# An antibody Fv against the J domain of DnaJ

The target is the J domain of the chaperone DnaJ from Zymomonas mobilis subsp. mobilis: DYYSLLEVERTADDKTIKTSYRRLAMRYHPDRNPGDSDAEERFKAISEAYDCLKDPQKRAAYDRYG

The starting binder is an antibody Fv: VH: QVQLQQSGAELVRPGASVTLSCKASGYTFDDLNIHWVKQTPVHGLEWIGTIDPETDKTAYNQKFKGKAILTAGKSSSTAYMELRSLTSEDSAVYYCTGATIGNDYWGQGTLVTVSA VL: DVVMTQTPLSLPVSLGDQASISCRSSQSVVNFMGDNYLHWYLQKPGQSPNLLIYKASIRESGVPDRFSGSGSGTDFTLKISRVEAEDLGVYFCSQGLKNPLTFGGGTKLEIK

A model of the two together, with the target as the first chain:
Amino acid sequence: DYYSLLEVERTADDKTIKTSYRRLAMRYHPDRNPGDSDAEERFKAISEAYDCLKDPQKRAAYDRYG
Amino acid sequence: QVQLQQSGAELVRPGASVTLSCKASGYTFDDLNIHWVKQTPVHGLEWIGTIDPETDKTAYNQKFKGKAILTAGKSSSTAYMELRSLTSEDSAVYYCTGATIGNDYWGQGTLVTVSA
Amino acid sequence: DVVMTQTPLSLPVSLGDQASISCRSSQSVVNFMGDNYLHWYLQKPGQSPNLLIYKASIRESGVPDRFSGSGSGTDFTLKISRVEAEDLGVYFCSQGLKNPLTFGGGTKLEIK
Repeated sequence: DYYSLLEVERTADDKTIKTSYRRLAMRYHPDRNPGDSDAEERFKAISEAYDCLKDPQKRAAYDRYG
Repeated sequence: QVQLQQSGAELVRPGASVTLSCKASGYTFDDLNIHWVKQTPVHGLEWIGTIDPETDKTAYNQKFKGKAILTAGKSSSTAYMELRSLTSEDSAVYYCTGATIGNDYWGQGTLVTVSA
Repeated sequence: DVVMTQTPLSLPVSLGDQASISCRSSQSVVNFMGDNYLHWYLQKPGQSPNLLIYKASIRESGVPDRFSGSGSGTDFTLKISRVEAEDLGVYFCSQGLKNPLTFGGGTKLEIK
């Protein structure tokens, strides 16, 4: 799920989610990981999770419906 | 400022092995993936492989599997490449390189000469 | 493997001329975000390669604006608007998208 992808608790506040996203995005960034398809997949997954969880309405919908 | 300092030139005999080093300074070593590149007049620049010094995870160009072995020493901020079973085809300049977002860094190169 | 083909192999110029170097890849070098993972390097005599342009068109810090990169997908061009003596050397393109990472064969920029 999105919380486990971002390595945060389901109850994490916006600041914690943003901090974890920044760390993971830097670690798996394509500029840093040329030619690494596993890093590419991971980067896509954390980006999708953050796009959802950074938006209060999307996060509320995700928490309700999955 | 990141600097990559490579070990000095090597003159070696066919069949031997050699280990080249690449020391990083001015930067946290485990924030860079270290890549190795071979340069010859005939083949130009050829990527050998990469190592993530935080995890010791490696990836290789299939052409160089079995020829090159990449390792890293986190405490010394140094990446290493062992070249095995040397032949004249291994005579080249070898570079280490590291990339951050929006920049990359190259060592000065190490000349390896394989001569009977 | 992604084959990178540079033309010309040698480019003789007079100082002050415009120079243009072509790089063609055998496969698209566009990543999932739409970025072209095509990079340009200059190797001056006796030195290691230095990054000039990354992601097809972005100049590395400190690179003069007489250098420009263009193109997308598989066809790329490096232009130098007014060649200076410090620009002489061998230019390489590279792709950073697919394993193995690959380089073009180089273009030597030299005085006529």

The site is the target's loop from His29 to Asp36, flanked by the helical residues Met26, Arg27, Asp38, Glu40, Phe43 and Lys44. Binder residues carry H: or L: for the heavy or light chain, numbered sequentially along each, and target residues have no prefix.

All structures and outcomes here are a model's predictions, unverified by experiment. Each mutant is built on and compared with the incumbent, the best design so far.

## The loop from Asp31 to Gly35

What does L:Lys55Asn do in CDR-L2?

Prediction: The mutant ranks worse. L:Lys55 forms a salt bridge with Asp31, which a shorter, neutral asparagine cannot reproduce. The mutant has no reliable modelled pose, so the lost charge pair is only a likely explanation.

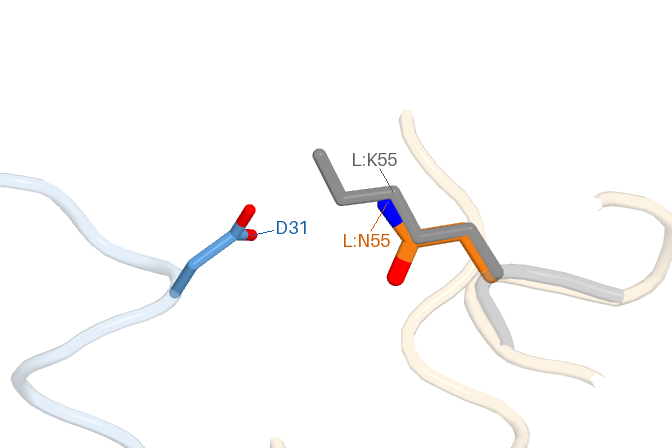
L:Lys55Asn overlaid on the earlier pose near Asp31, with the old side chain gray, the new one orange and the target blue. Throughout, dashed lines are the polar contacts of just the one model drawn; only those that persist from model to model count as bonds in the text.

How does L:Gly96Tyr fare in CDR-L3?

Prediction: It is tolerated, with no clear gain. Tyrosine keeps the glycine's backbone hydrogen bond to Gly35 and adds packing against Pro34. Elsewhere, H:Ile101 gains contact with Arg32 while L:Tyr37 stops packing against Asp31, so gains and losses may cancel.

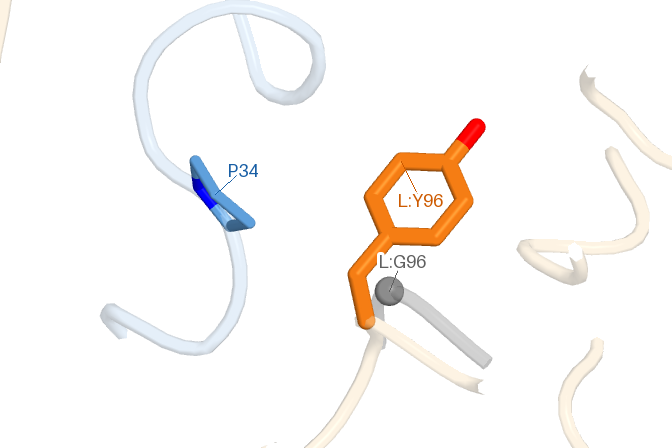
L:Gly96Tyr beside Pro34.

What about H:Asn33Gln/H:Thr100Val/L:Asn99His, spanning CDR-H1, CDR-H3 and CDR-L3?

Prediction: Predicted affinity rises sharply, and this mutant becomes the incumbent. Where L:Asn99 only grazes Gly35, histidine hydrogen-bonds to the Pro34 backbone and lies against Gly35 and Asp36. H:Gln33 keeps the hydrogen bond to the target's Asn33 and adds packing there, but gives up the bond to the Arg32 backbone. H:Val100 brushes Asp31 and Arg32, where threonine has no steady contact. The histidine's polar ring seems well suited to this loop, though no change is tested alone.

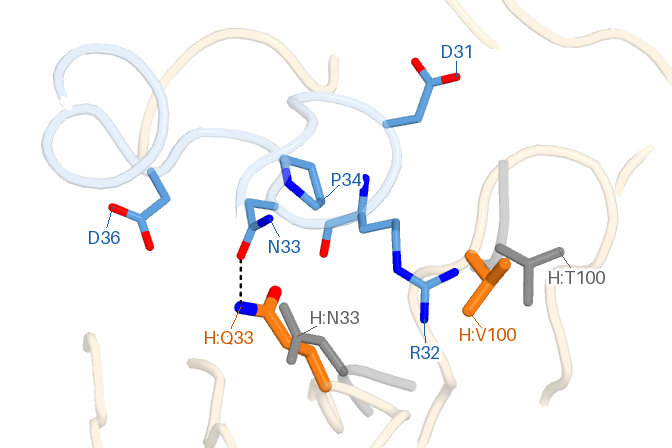
H:Asn33Gln and H:Thr100Val with Asp31, Arg32, Asn33, Pro34 and Asp36.

What happens with L:Gly96Ala?

Prediction: The ranking is essentially unchanged. The hydrogen bond to Gly35 persists, as it does with tyrosine. It joins two backbones, which probably explains why the side chain matters little.

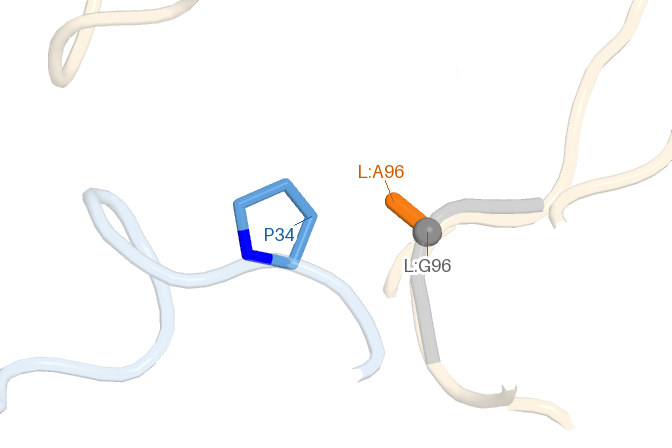
L:Gly96Ala beside Pro34.

## CDR-H3 and its neighbours

How does H:Ala99Gly/H:Ile101Leu/L:Leu101Ala compare?

Prediction: It ranks far lower. In the incumbent, H:Ala99 and L:Leu101 both rest against Pro34, and H:Ile101 against Asp31. Trimming the first two plausibly strips nonpolar cover from the proline ring, but the model cannot place this mutant with confidence, and any of the changes could contribute.

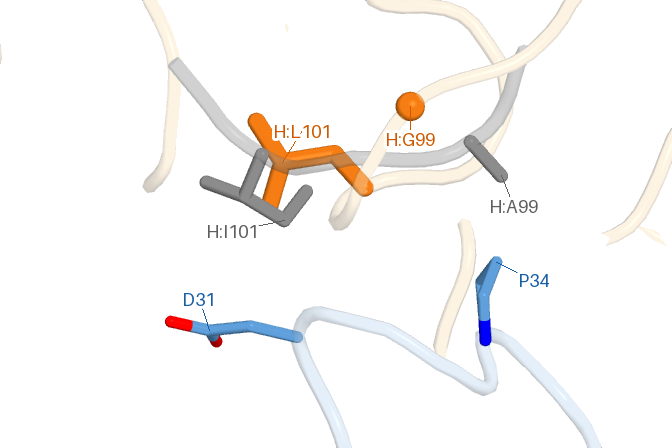
H:Ile101Leu and H:Ala99Gly overlaid on the earlier pose near Asp31 and Pro34.

What comes of H:Gln33Ser/L:Glu60Ile/L:Gly96Ala?

Prediction: Predicted affinity increases, and all three changes enter the incumbent. H:Ser33 trades glutamine's contacts with the target's Asn33 for a hydrogen bond to the Arg32 backbone. The backbones of H:Asp30 and H:Leu32 also bond to Arg32, and H:His35 packs against Pro34, although L:Tyr37 loses its bond to the Asp31 backbone.

L:Ala96 keeps the Gly35 bond and is neutral alone, while neither residue at L:60 steadily touches the target. A small serine may let CDR-H1 settle closer, but its effect is not isolated.

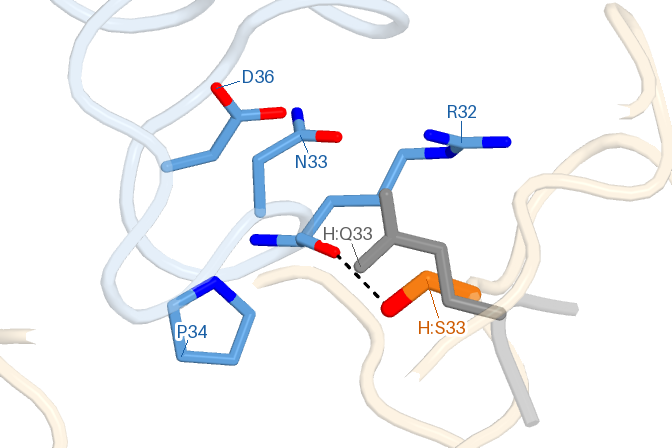
H:Gln33Ser with Arg32, Asn33, Pro34 and Asp36.

What is the effect of H:Val100Arg?

Prediction: It ranks level with the incumbent. Arginine, like valine, only skims Asp31 and Arg32. It forms no salt bridge, so the added charge apparently finds little to do.

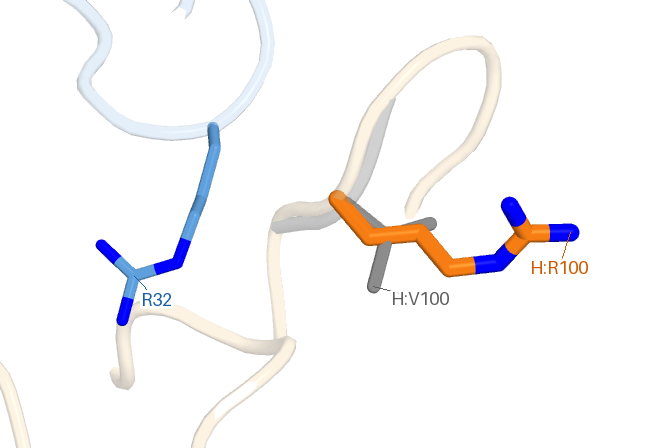
H:Val100Arg near Arg32.

What does L:Tyr37Gly do in CDR-L1?

Prediction: Predicted affinity falls. The tyrosine packs against Pro30 and Asp31 and hydrogen-bonds to Asp31, whereas glycine makes no lasting contact. A new bond from the H:Asp31 backbone to Arg32 does not appear to compensate.

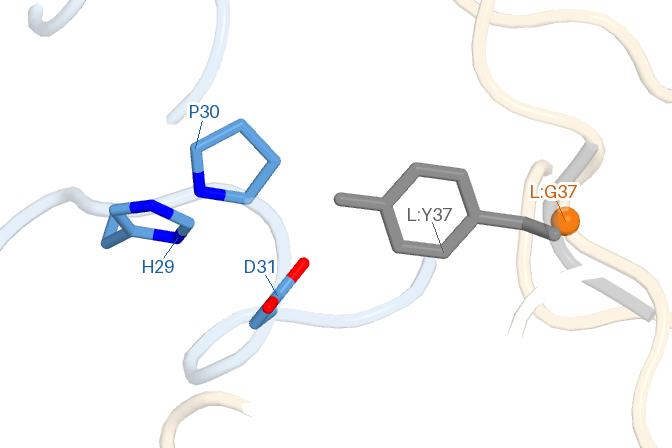
L:Tyr37Gly facing His29, Pro30 and Asp31.

Where does H:Ser33Asp/H:Ala99Leu/H:Ile101Val rank?

Prediction: It ranks far worse. H:Asp33 loses serine's bond to the Arg32 backbone, and H:Leu99 only grazes Asp31 and Pro34 despite outsizing the alanine that packs against Pro34. H:Val101 leaves isoleucine's contacts with Met26 and His29 for packing and a backbone bond at Asp31.

L:His99 gains a backbone bond to Gly35, but H:Asp30 and H:Leu32 release Arg32, and H:His35 leaves Pro34. The heavy chain seems to sit differently, with no single change identifiable as the cause.

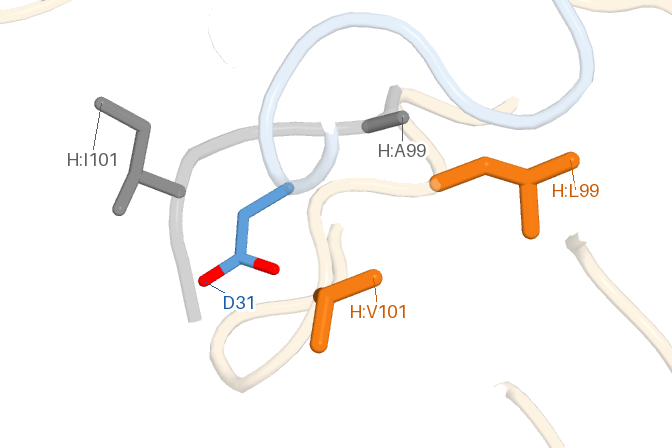
H:Ile101Val and H:Ala99Leu near Asp31, with the old binder overlaid on the new pose.

## Around Pro30 and Pro34

How about L:Tyr37Lys?

Prediction: The mutant ranks lower. Lysine makes a salt bridge with Asp31 but loses the ring's packing against Pro30 and Asp31, and L:Met33 also comes away from Pro30. With L:Lys55 already available to pair with Asp31, another charge may be worth less than the packing it replaces.

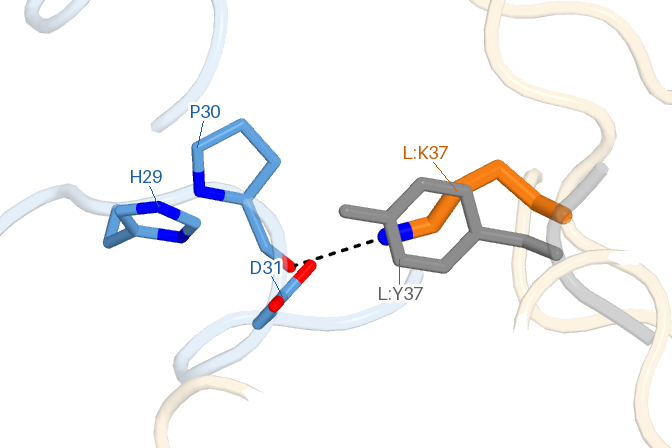
L:Tyr37Lys facing His29, Pro30 and Asp31.

What follows from L:Leu97Ile/L:Lys98Asp/L:Leu101Tyr in CDR-L3?

Prediction: The combination is predicted to be severely damaging. L:97 and L:98 only brush Gly35, before and after. L:Tyr101 keeps leucine's packing against Pro34 and adds a bond to its backbone, while L:Tyr37 regains its bond to the Asp31 backbone. However, H:His35 and H:Ala99 lose Pro34, and L:Ala96 loses its Gly35 bond. The larger ring may displace its neighbours, though the other changes could also matter.

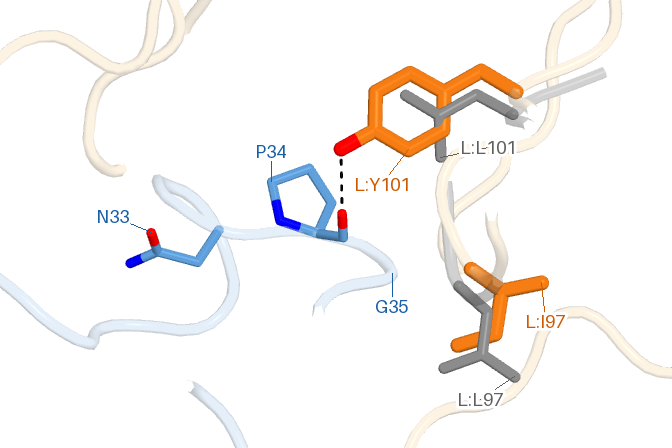
L:Leu101Tyr and L:Leu97Ile with Asn33, Pro34 and Gly35.

What does H:Ala99Trp do on its own?

Prediction: Predicted affinity decreases. Tryptophan packs against Pro34 as alanine does, but L:His99 loses contact with Asp36. The bulky indole may shift the target loop without reaching any new partner.

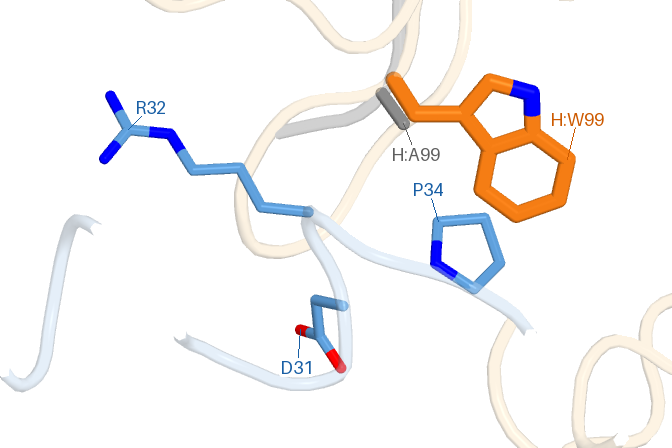
H:Ala99Trp with Asp31, Arg32 and Pro34.

And H:Gly102Arg, further along CDR-H3?

Prediction: Predicted affinity holds about steady. Both residues bond to Asp31 through their backbone, and arginine adds no salt bridge. Contacts with Arg32 are reshuffled: H:Asp30, H:Leu32 and H:Ser33 lose their hydrogen bonds, while H:Asp31 gains one and H:Ile101 adds packing.

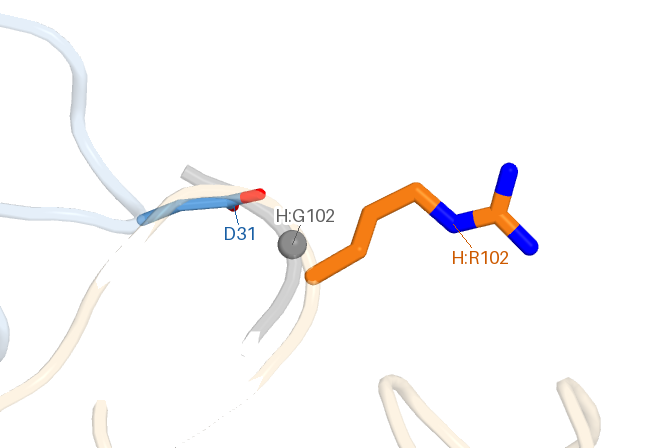
H:Gly102Arg beside Asp31.

How does H:Pro53Ile/H:Ala99Val/L:Tyr37Thr perform?

Prediction: It ranks about the same. H:Ile53 loses proline's faint contact with Arg32 from CDR-H2, and L:Thr37 loses all of tyrosine's steady contacts. The target's Asp31 also loses its bond to H:Gly102 and its packing with L:Tyr54, and lies near the like-charged L:Asp35.

In return, H:Val99 packs against Arg32 as well as Pro34, and H:Asp30 forms a salt bridge with Arg27. These gains may offset the losses, so the tie does not show that L:Tyr37 is dispensable.

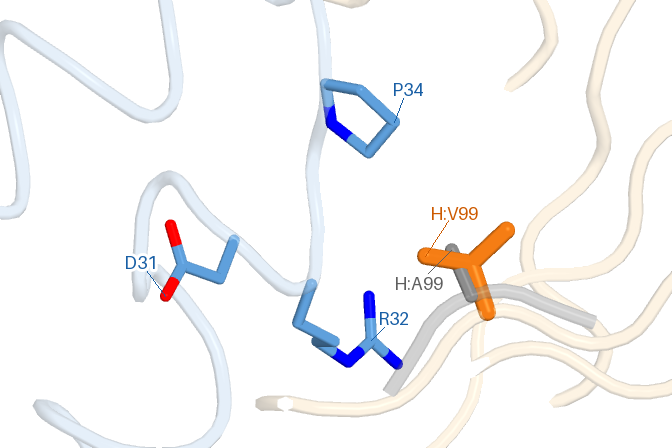
H:Ala99Val with Asp31, Arg32 and Pro34.

## The light-chain side of the site

What does L:Lys98Pro bring to CDR-L3?

Prediction: It is predicted to be damaging. Both residues merely graze Gly35, and backbone bonds are even gained, from L:Leu97 to Gly35 and between L:Tyr37 and the Asp31 main chain. The contacts do not explain the result, though proline might strain the binder's loop.

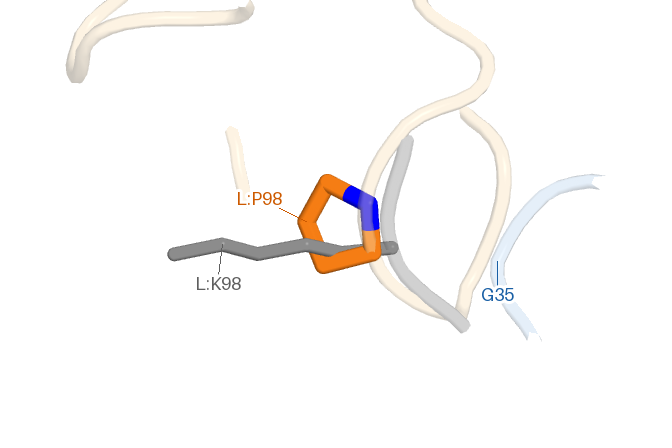
L:Lys98Pro near Gly35.

What happens when L:Phe32Tyr adds a hydroxyl in CDR-L1?

Prediction: The mutant ranks worse. Phenylalanine packs against Pro30, Glu40, Phe43 and Lys44, while tyrosine retains only Glu40 and Lys44. L:Met33 also loses Pro30, and H:Leu32 its bond to Arg32. The hydroxyl probably suits the nonpolar Pro30 and Phe43 patch poorly, drawing the ring away.

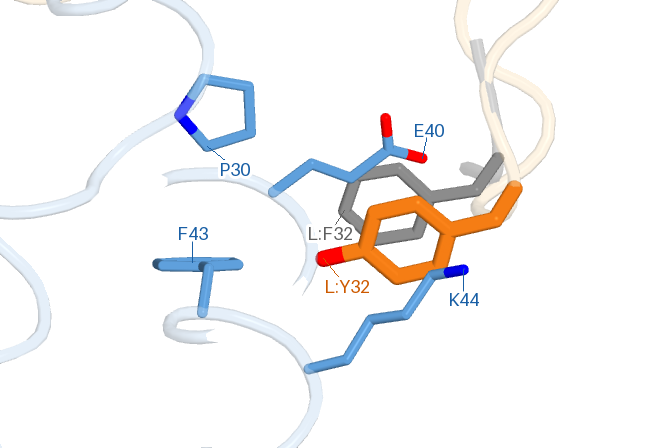
L:Phe32Tyr among Pro30, Glu40, Phe43 and Lys44.

What happens when L:Tyr54Phe removes a hydroxyl in the framework?

Prediction: The mutant ranks higher and becomes the incumbent. The ring still packs against Asp31, but its hydrogen bond to that residue is gone. The contacts alone do not explain the gain. Since Asp31 has other polar partners, this bond may not repay the cost of taking the hydroxyl out of water.

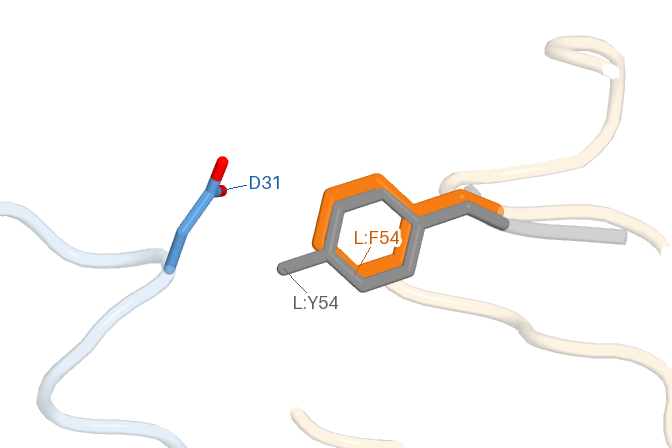
L:Tyr54Phe beside Asp31.

How does H:Asp31Thr/H:Leu32Ile/L:Leu101Phe fare?

Prediction: Predicted affinity falls. The two CDR-H1 positions only skim Arg32, before and after. L:Phe101 adds Gly35 to leucine's contact with Pro34, and L:Tyr37 bonds to the Asp31 backbone. Yet H:His35 loses Pro34, L:Ala96 its Gly35 bond, and L:His99 its contact with Asp36. The first two losses also accompany tyrosine at L:101, suggesting crowding, although neither ring is tested alone.

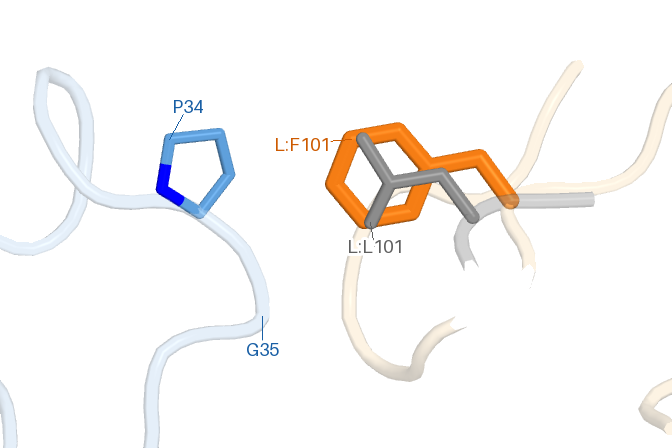
L:Leu101Phe with Pro34 and Gly35.

## What this target wants

The best design carries H:Asn33Ser/H:Thr100Val/L:Tyr54Phe/L:Glu60Ile/L:Gly96Ala/L:Asn99His. It ranks far better than the start, and its interface is modelled with moderate confidence.

Its sequence is: VH: QVQLQQSGAELVRPGASVTLSCKASGYTFDDLSIHWVKQTPVHGLEWIGTIDPETDKTAYNQKFKGKAILTAGKSSSTAYMELRSLTSEDSAVYYCTGAVIGNDYWGQGTLVTVSA VL: DVVMTQTPLSLPVSLGDQASISCRSSQSVVNFMGDNYLHWYLQKPGQSPNLLIFKASIRISGVPDRFSGSGSGTDFTLKISRVEAEDLGVYFCSQALKHPLTFGGGTKLEIK

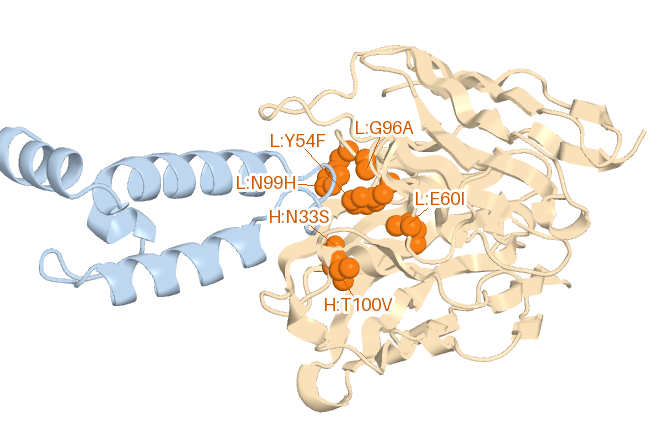
The final complex, with the target pale blue, the binder pale orange and side chains that differ from the start as orange spheres.

Around the target's Asp31, the predictions favor a positive L:Lys55, a ring that both packs and hydrogen-bonds at L:Tyr37, and a plain aromatic ring at L:Phe54. The Pro30 and Phe43 patch prefers nonpolar cover, supplied by L:Phe32 and L:Met33, while H:Ile101 covers Met26 and His29.

Around Pro34, they favor a small H:Ala99 and an aliphatic L:Leu101 alongside H:His35. The polar ring of L:His99 and the small hydroxyl of H:Ser33 reach the target loop's backbone, though both arrive with other changes. In the final model, H:Asp52 pairs with Arg32, H:Glu54 with Arg27, and H:Lys57 with Asp36 and Asp38, but no mutant tests these salt bridges.

L:96 and H:102, which bond through their backbones, tolerate the side chains tried, as does the lightly engaged H:100. The predictions argue against neutralizing L:Lys55 to asparagine, adding a hydroxyl to L:Phe32, replacing L:Tyr37 with glycine or lysine, and placing proline at L:98 or tryptophan at H:99. More tentatively, they discourage aromatics at L:101 and stripping away the cover on Pro34.